Designing an antibody Fv against a Ground-like domain-containing protein

Target, a Ground-like domain-containing protein from Spirurina (possibly a single domain of it): MRRPVVSATPASTTSTQTARKARGAVTISENKCNSIILEDLLTKNINETDPVASKRAIHKAAQEQVNDAVIDIICSDAGFTYIVSTSEYCEAQKEKVICFIYKKP

Starting antibody Fv: VH: QVQLQQSGDDLVKPGASVKLSCKASGYTFTDYVIDWIKQRPGQGLEWIGRIFTLSESTYYNEIFKGKATLTVDISSSTAYIQLSSLSSEDSAVYFCARPTQTPYNFDYWGQGTSVTVSS VL: DIQMTQSPASLSASVGETVTITCRTSGDIFNNLAWYQQKQGKSPQLLVYNADNLADGVPSRFSGSGSVTQYTLKISSLQPEDFGNYYCQHTYNKPYTFGGGTKVEIK

The two are predicted to dock like this:
Amino acid sequence: MRRPVVSATPASTTSTQTARKARGAVTISENKCNSIILEDLLTKNINETDPVASKRAIHKAAQEQVNDAVIDIICSDAGFTYIVSTSEYCEAQKEKVICFIYKKP
Amino acid sequence: QVQLQQSGDDLVKPGASVKLSCKASGYTFTDYVIDWIKQRPGQGLEWIGRIFTLSESTYYNEIFKGKATLTVDISSSTAYIQLSSLSSEDSAVYFCARPTQTPYNFDYWGQGTSVTVSS
Amino acid sequence: DIQMTQSPASLSASVGETVTITCRTSGDIFNNLAWYQQKQGKSPQLLVYNADNLADGVPSRFSGSGSVTQYTLKISSLQPEDFGNYYCQHTYNKPYTFGGGTKVEIK
């Protein structure tokens, strides 16, 4: 789900689509992350094997460490894609678990 | 000016451990991550991992899990790498680097510390 | 992991020549590519970031280009101080991998 099947990146070719792993979530920019604070939060709290536990731990930690904004969190071990409008965001991964966090406008 | 001053070279025996240091100056230590990079003689560069200096959380390249341990001492603005169970493949120059804040570009590097594991 | 294939492994050129080094990636890195110069016994120095942005203080004879999975460092009008090793690196996702390097020798 997070793994983009659309080959926007090797956009011109589809020759090995069946074996290709997704490259990660698509953001509104080419960078996956624009905040060290959010990246640290994800890195500290992602459980490598459990996206639900990750999401809960990140949410709890964010309430203390990112108290100037309302945040949304998505974690998955199956991939996902997203488009969001935000000034501060970060995607990070540990093993199979990928999480995306952003400050709601 | 931003400086990363690394500890002096070490000659160590197989099976031992070594702890290398990287003292930062010229900037607010907790505002930036510290990354570590390995370079074996005549070989390319390998990214070891990252430490978030404020929270002390770490992220390792999988091939260095169990080999490298990254720590910091915030009060002295110093990052450390400990290498365990040393073998000849650990003989290398080890660099610390302070990337820019995101997106990360590796614009400041320490001078490197050479570790030689002799049998 | 994204693999980085750098070519050529070595080259020799005369002062004043233009040289090109190529870096291919095993997947799209969305222009998250840097180039470094490393002289013998020294730490790497950033030349180019985000594929085509020159780092501060880097001479304009260096330029980066490319996209998706193929990136190029060009050195126009090669100078004696340009010999050394050159590395590409991606910072799209962890681990941040480097190319194998290119040794540039001045004839």

Binder residues carry H: for the heavy chain or L: for the light chain, and target residues have no prefix. Numbering is sequential along each chain.

The site includes a helical surface bearing I36, E39, D40, T43 and K44, and the loop from S29 to N34 just before it. At the start, CDR-H2 lies against the helix, CDR-H3 spans helix and loop, and the light chain reaches E30, K32 and E39. All structures and binding effects here are computed rather than measured, and they may be mistaken.

1. It seems from the prediction that H:F52N, placed in the starting design, is very unfavorable to binding. The CDR-H2 phenylalanine rests against E39, D40 and T43, and the variant has no reliable pose. A small polar amide probably cannot cover the helix as the ring does. The starting design remains the running best.

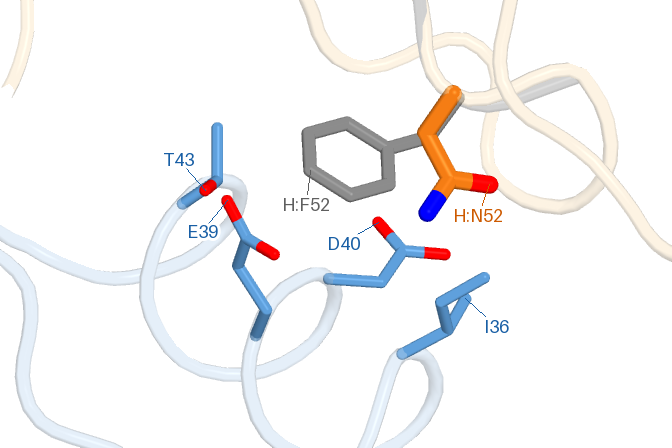
H:F52N beside I36, E39, D40 and T43, with the old side chain gray, the new one orange and target residues blue. Here and below, any dashes link polar atoms that lie close in one sampled model; the description keeps to bonds found in a majority of the models.

2. The binder with H:V33A is predicted to bind far less avidly than the running best. This CDR-H1 valine has no steady contact with the target, so contacts do not explain why the variant fails to settle. Its branched side chain may support neighboring binding loops, and it stays.

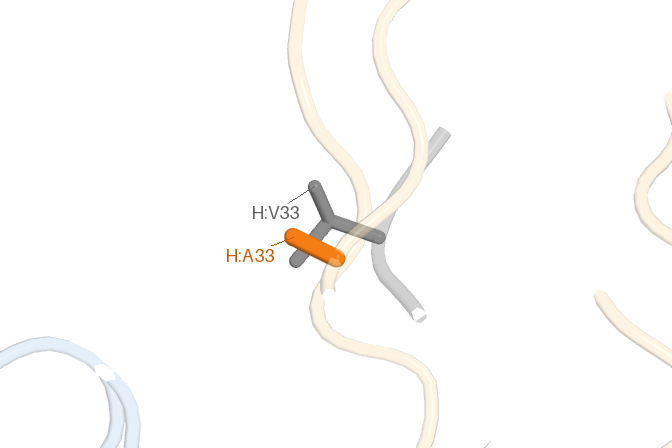
H:V33A, with no target residue near enough to be drawn.

3. Probably, H:L54Y + H:E56G + H:S57A + L:T91Y leaves the binder holding the target much less tightly, as modelled. Of these residues only H:S57 engages the target, hydrogen bonding to D40 and leaning on K44. With no dependable pose for the variant, the loss cannot be assigned to one replacement, and the set is dropped.

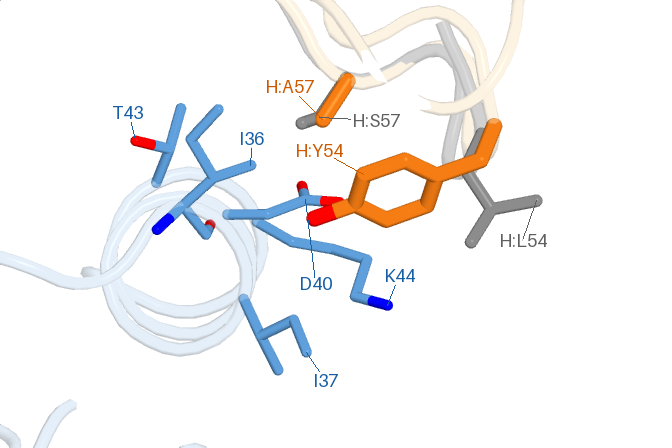
H:L54Y and H:S57A near I36, I37, D40, T43 and K44.

4. Compared with the running best, L:N93S produces tighter predicted binding. Asparagine and serine alike only graze K32 from CDR-L3, so the contacts offer no reason for the gain. The replacement is carried forward.

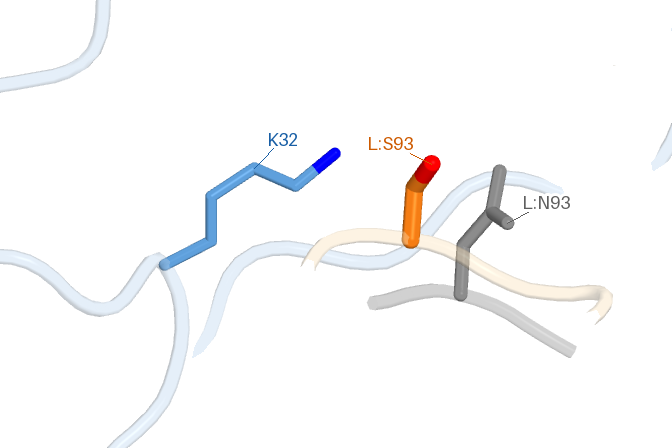
L:N93S next to K32.

5. Placed in the running best, H:S57A appears favorable to computed binding. Serine's hydrogen bond to D40 gives way to alanine packing against T43 and K44. Meanwhile H:S55 gains a backbone hydrogen bond to K44, and H:Y59 loses touch with T43. A methyl group may seat CDR-H2 better on the nonpolar parts of these side chains. Alanine is kept, and its effect here suggests that the loss in round 3 involves the other replacements.

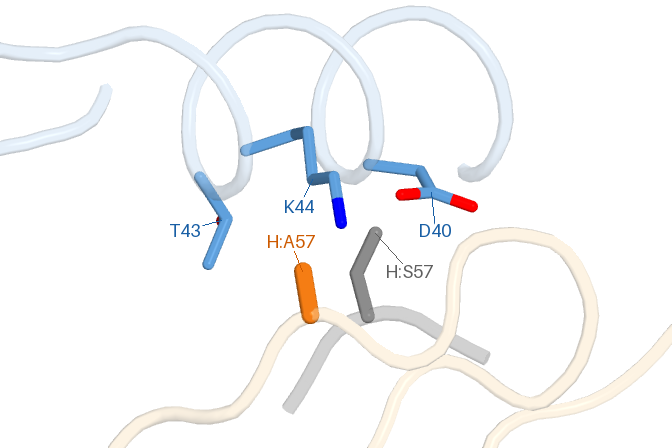
H:S57A with D40, T43 and K44.

6. With H:R50M + H:F52Y + H:S55N + H:Y59I, the binder is expected to bind far less avidly than the running best. Beforehand, H:R50 forms a salt bridge with E39, H:F52 covers the helix, H:S55 hydrogen bonds to D40 and K44, and H:Y59 touches the target's K94. The variant has no clear placement. Methionine cannot keep the salt bridge, but that is only one possible cause, and none of the four is kept.

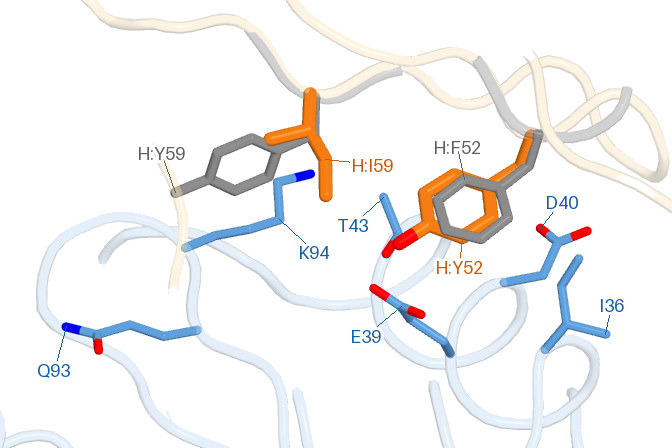
H:F52Y and H:Y59I with target residues I36, E39, D40, T43, Q93 and K94.

7. H:D31Y + H:A57S + H:N105S + L:S93N probably leaves binding much weaker, according to the prediction. The set undoes both earlier gains, including the alanine against T43 and K44, and no trustworthy pose emerges. The reversals plausibly contribute, though effects from H:D31, which skims I36, or H:N105, which lacks steady contact, cannot be excluded. The running best stands.

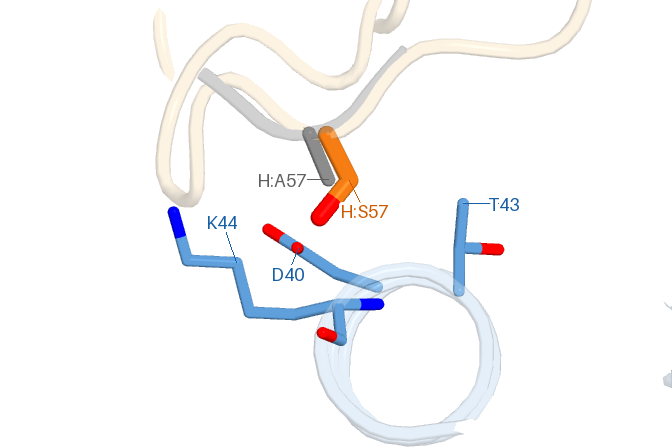
H:A57S beside D40, T43 and K44.

8. L:F30H produces modelled binding about equivalent to that of the running best. Phenylalanine in CDR-L1 only brushes E30, whereas histidine packs against it and forms a hydrogen bond. The new bond may merely repay the cost of taking water away from two polar groups. Phenylalanine stays.

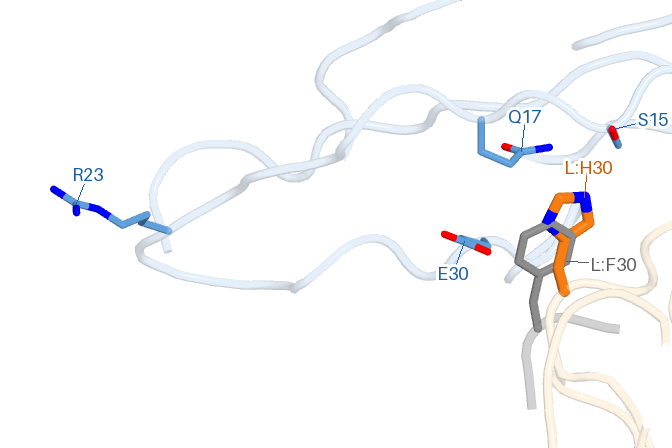
L:F30H with S15, Q17, R23 and E30.

9. It seems that H:D31G + H:Y32K + H:L54Y + L:S93D is favorable to predicted binding. Tyrosine at H:54 lies against Q65, where leucine only grazes D40, and aspartate at L:93 turns a glancing contact with K32 into packing and a salt bridge. Both CDR-H1 positions remain at the fringe of I36. The pose shifts: H:S55 now packs against K44, H:Y104 trades packing with E39 for C33, and H:F52 leaves I36. Charge pairing and the ring's longer reach are plausible causes, although this round separates neither. All four replacements enter the running best.

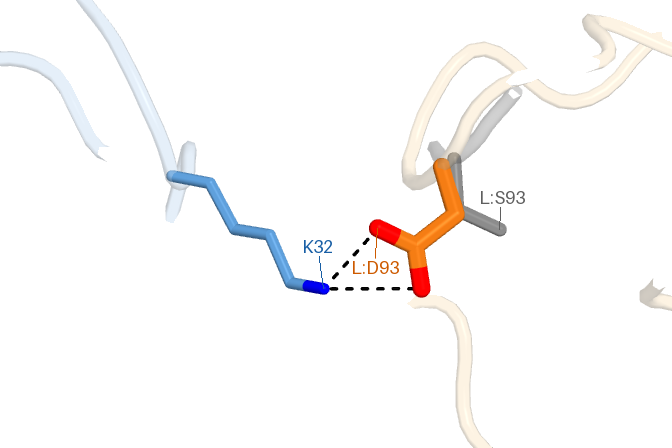
L:S93D next to K32.

10. The binder with H:P99I should, by prediction, bind about as avidly as the running best. Proline in CDR-H3 makes no lasting target contact, and isoleucine only just reaches I36, apparently burying too little surface to matter. Proline is retained.

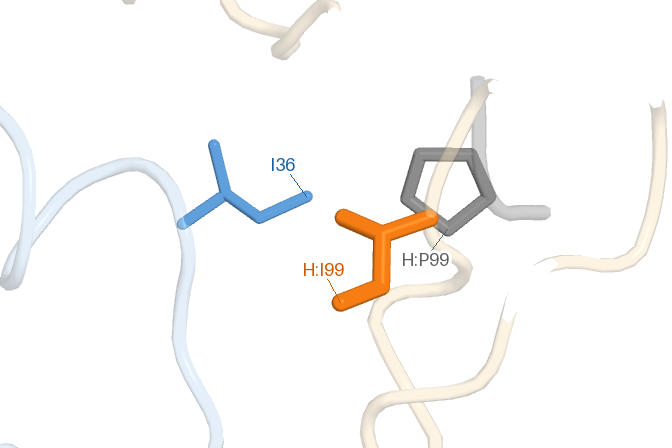
H:P99I near I36.

11. Probably, H:K32F + H:F52N + L:F30Y + L:N31W leaves the modelled binding far looser. In the running best, H:F52 covers E39, D40 and T43, L:F30 meets E30, H:K32 skims I36, and L:N31 has no regular partner. The variant finds no settled position. Round 1 makes H:F52N a likely contributor, though the three new aromatics are not tested separately. The set is discarded.

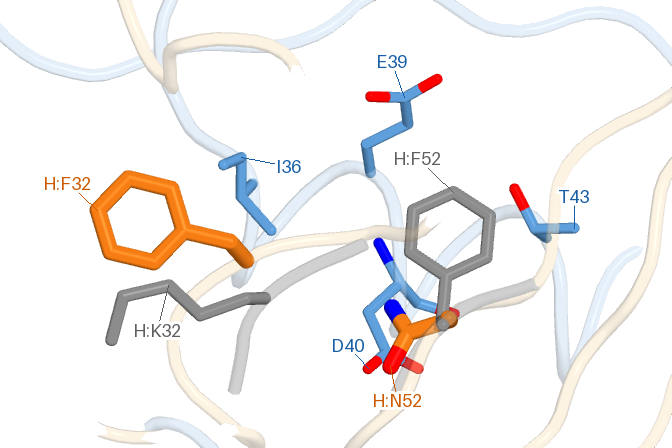
H:F52N and H:K32F with I36, E39, D40 and T43.

12. Compared with the running best, H:Y54T produces looser computed binding. Threonine loses the packing against Q65 and makes only faint contact with D40. This suggests that tyrosine's reach is useful and may account for part of the gain in round 9. Tyrosine stays.

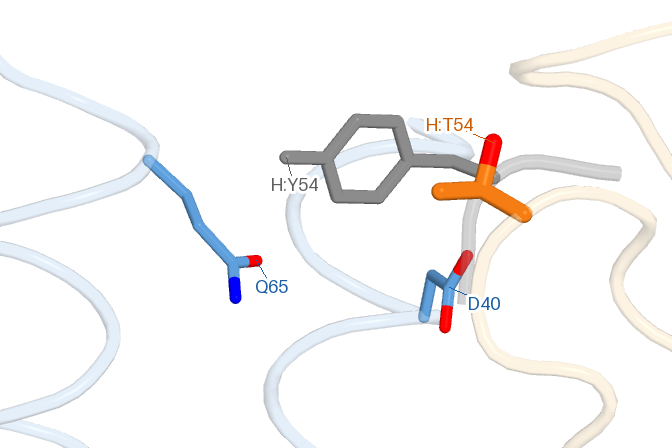
H:Y54T with D40 and Q65.

13. Placed in the running best, H:F52L appears strongly unfavorable to predicted binding. The ring over E39, D40 and T43 is removed, and the variant cannot be placed with any certainty. Since both leucine and asparagine fare badly, the helix seems to need a broad, flat face here, beyond simple hydrophobicity. Phenylalanine is retained.

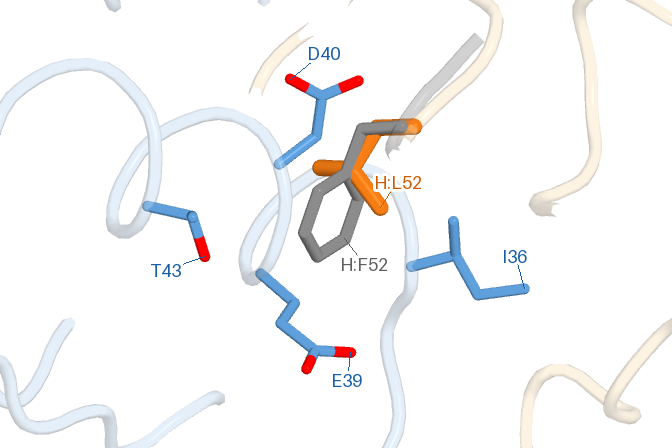
H:F52L beside I36, E39, D40 and T43.

14. The binder with H:S55I is expected to bind much less avidly than the running best. Serine makes both side-chain and backbone hydrogen bonds with D40 and rests against K44, while the variant lacks a well-defined pose. Isoleucine has no hydroxyl, and its branching may crowd the helix. It is not adopted.

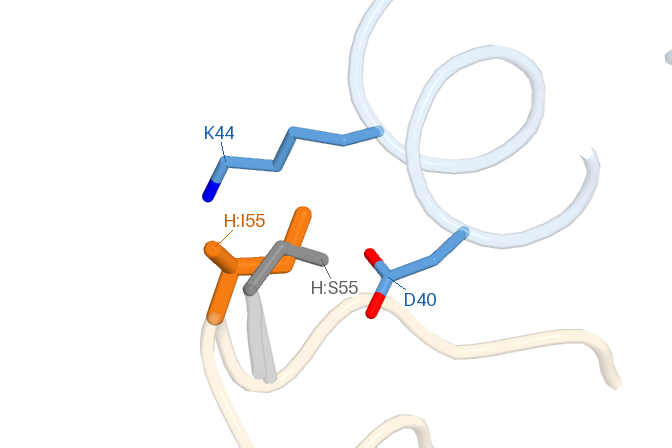
H:S55I with D40 and K44.

15. H:S55K probably leaves the binder holding the target far less tightly, as computed. Lysine could in principle replace serine's hydrogen bonds to D40 with a salt bridge, yet no convincing pose results. Repulsion from K44 is possible, but excess bulk or the missing hydroxyl would explain isoleucine as well. Serine stays.

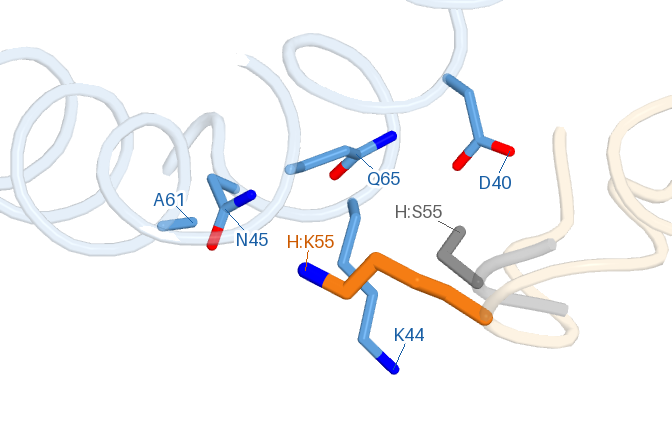
H:S55K among D40, K44, N45, A61 and Q65.

16. H:V33A + H:Y54R + H:Y104H + L:F30Y produces much looser predicted binding than the running best. The old residues pack against I36, Q65, C33 and E30, respectively. In the shifted pose these contacts vanish, along with the packing of L:D93 against K32, while H:H104 gains a hydrogen bond to E39. That bond apparently cannot offset such widespread losses. H:V33A is suspect from round 2, but its share is unknown, and the set is dropped.

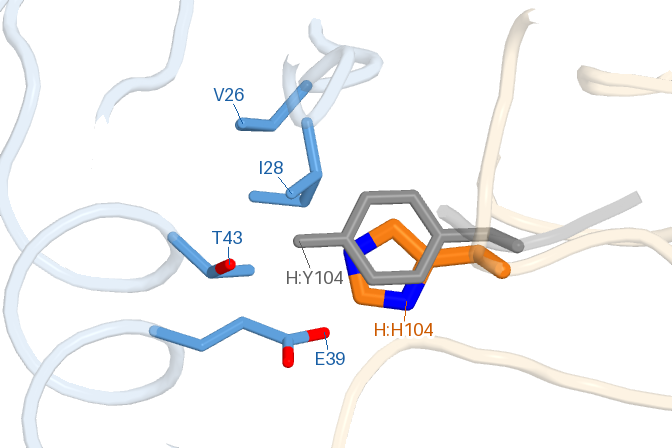
H:Y104H with V26, I28, E39 and T43.

17. It seems that L:N31G, placed in the running best, is largely inconsequential for modelled binding. Asparagine has no consistent target contact, and glycine only brushes I28. The pose shifts and H:Y104 gains a hydrogen bond to the I36 backbone, without evident benefit. The running best is unchanged.

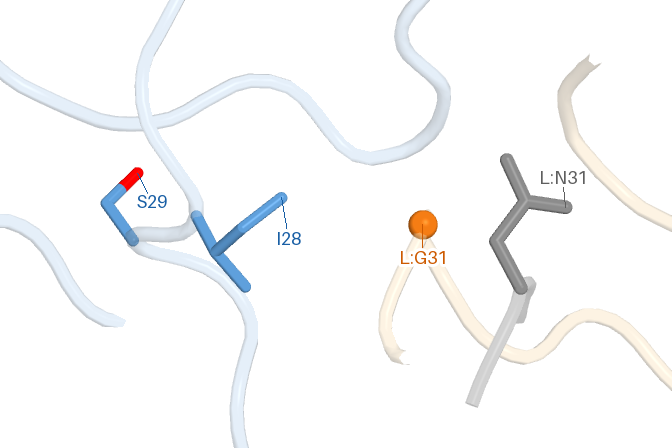
L:N31G near I28 and S29.

The best design overall comes from round 9 and is predicted to bind far better than the start. It carries H:D31G + H:Y32K + H:L54Y + H:S57A + L:N93D, the last by way of serine.

Final design: VH: QVQLQQSGDDLVKPGASVKLSCKASGYTFTGKVIDWIKQRPGQGLEWIGRIFTYSEATYYNEIFKGKATLTVDISSSTAYIQLSSLSSEDSAVYFCARPTQTPYNFDYWGQGTSVTVSS VL: DIQMTQSPASLSASVGETVTITCRTSGDIFNNLAWYQQKQGKSPQLLVYNADNLADGVPSRFSGSGSVTQYTLKISSLQPEDFGNYYCQHTYDKPYTFGGGTKVEIK

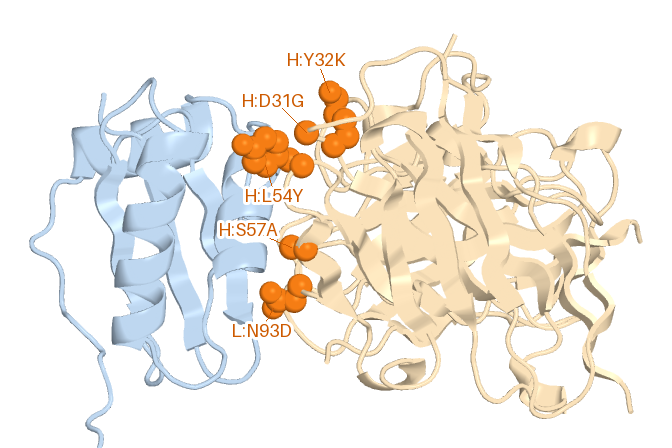
The whole final complex, with the target pale blue, the binder pale orange and side chains that differ from the start as orange spheres.

The predictions favor a binder whose CDR-H2 fits closely against the target helix. The clearest preferences are phenylalanine at H:52 over E39, D40 and T43, a long aromatic at H:54 reaching Q65, a small hydroxyl side chain at H:55 for D40, and alanine at H:57 against T43 and K44.

Around this core, the favored design pairs opposite charges, H:R50 and L:K94 with E39 and L:D93 with K32, although no round tests these alone. H:V33 and H:P103 supply nonpolar contact with I36, while the rings of H:Y104, L:Y92 and L:F30 meet the loop at C33, K32 and E30. Histidine does about as well at L:30.

The predictions argue against trading the H:52 ring for a smaller side chain, putting bulk at H:55, or shortening the valine at H:33 or the tyrosine at H:54. They also give no reason to sacrifice established packing for an extra hydrogen bond.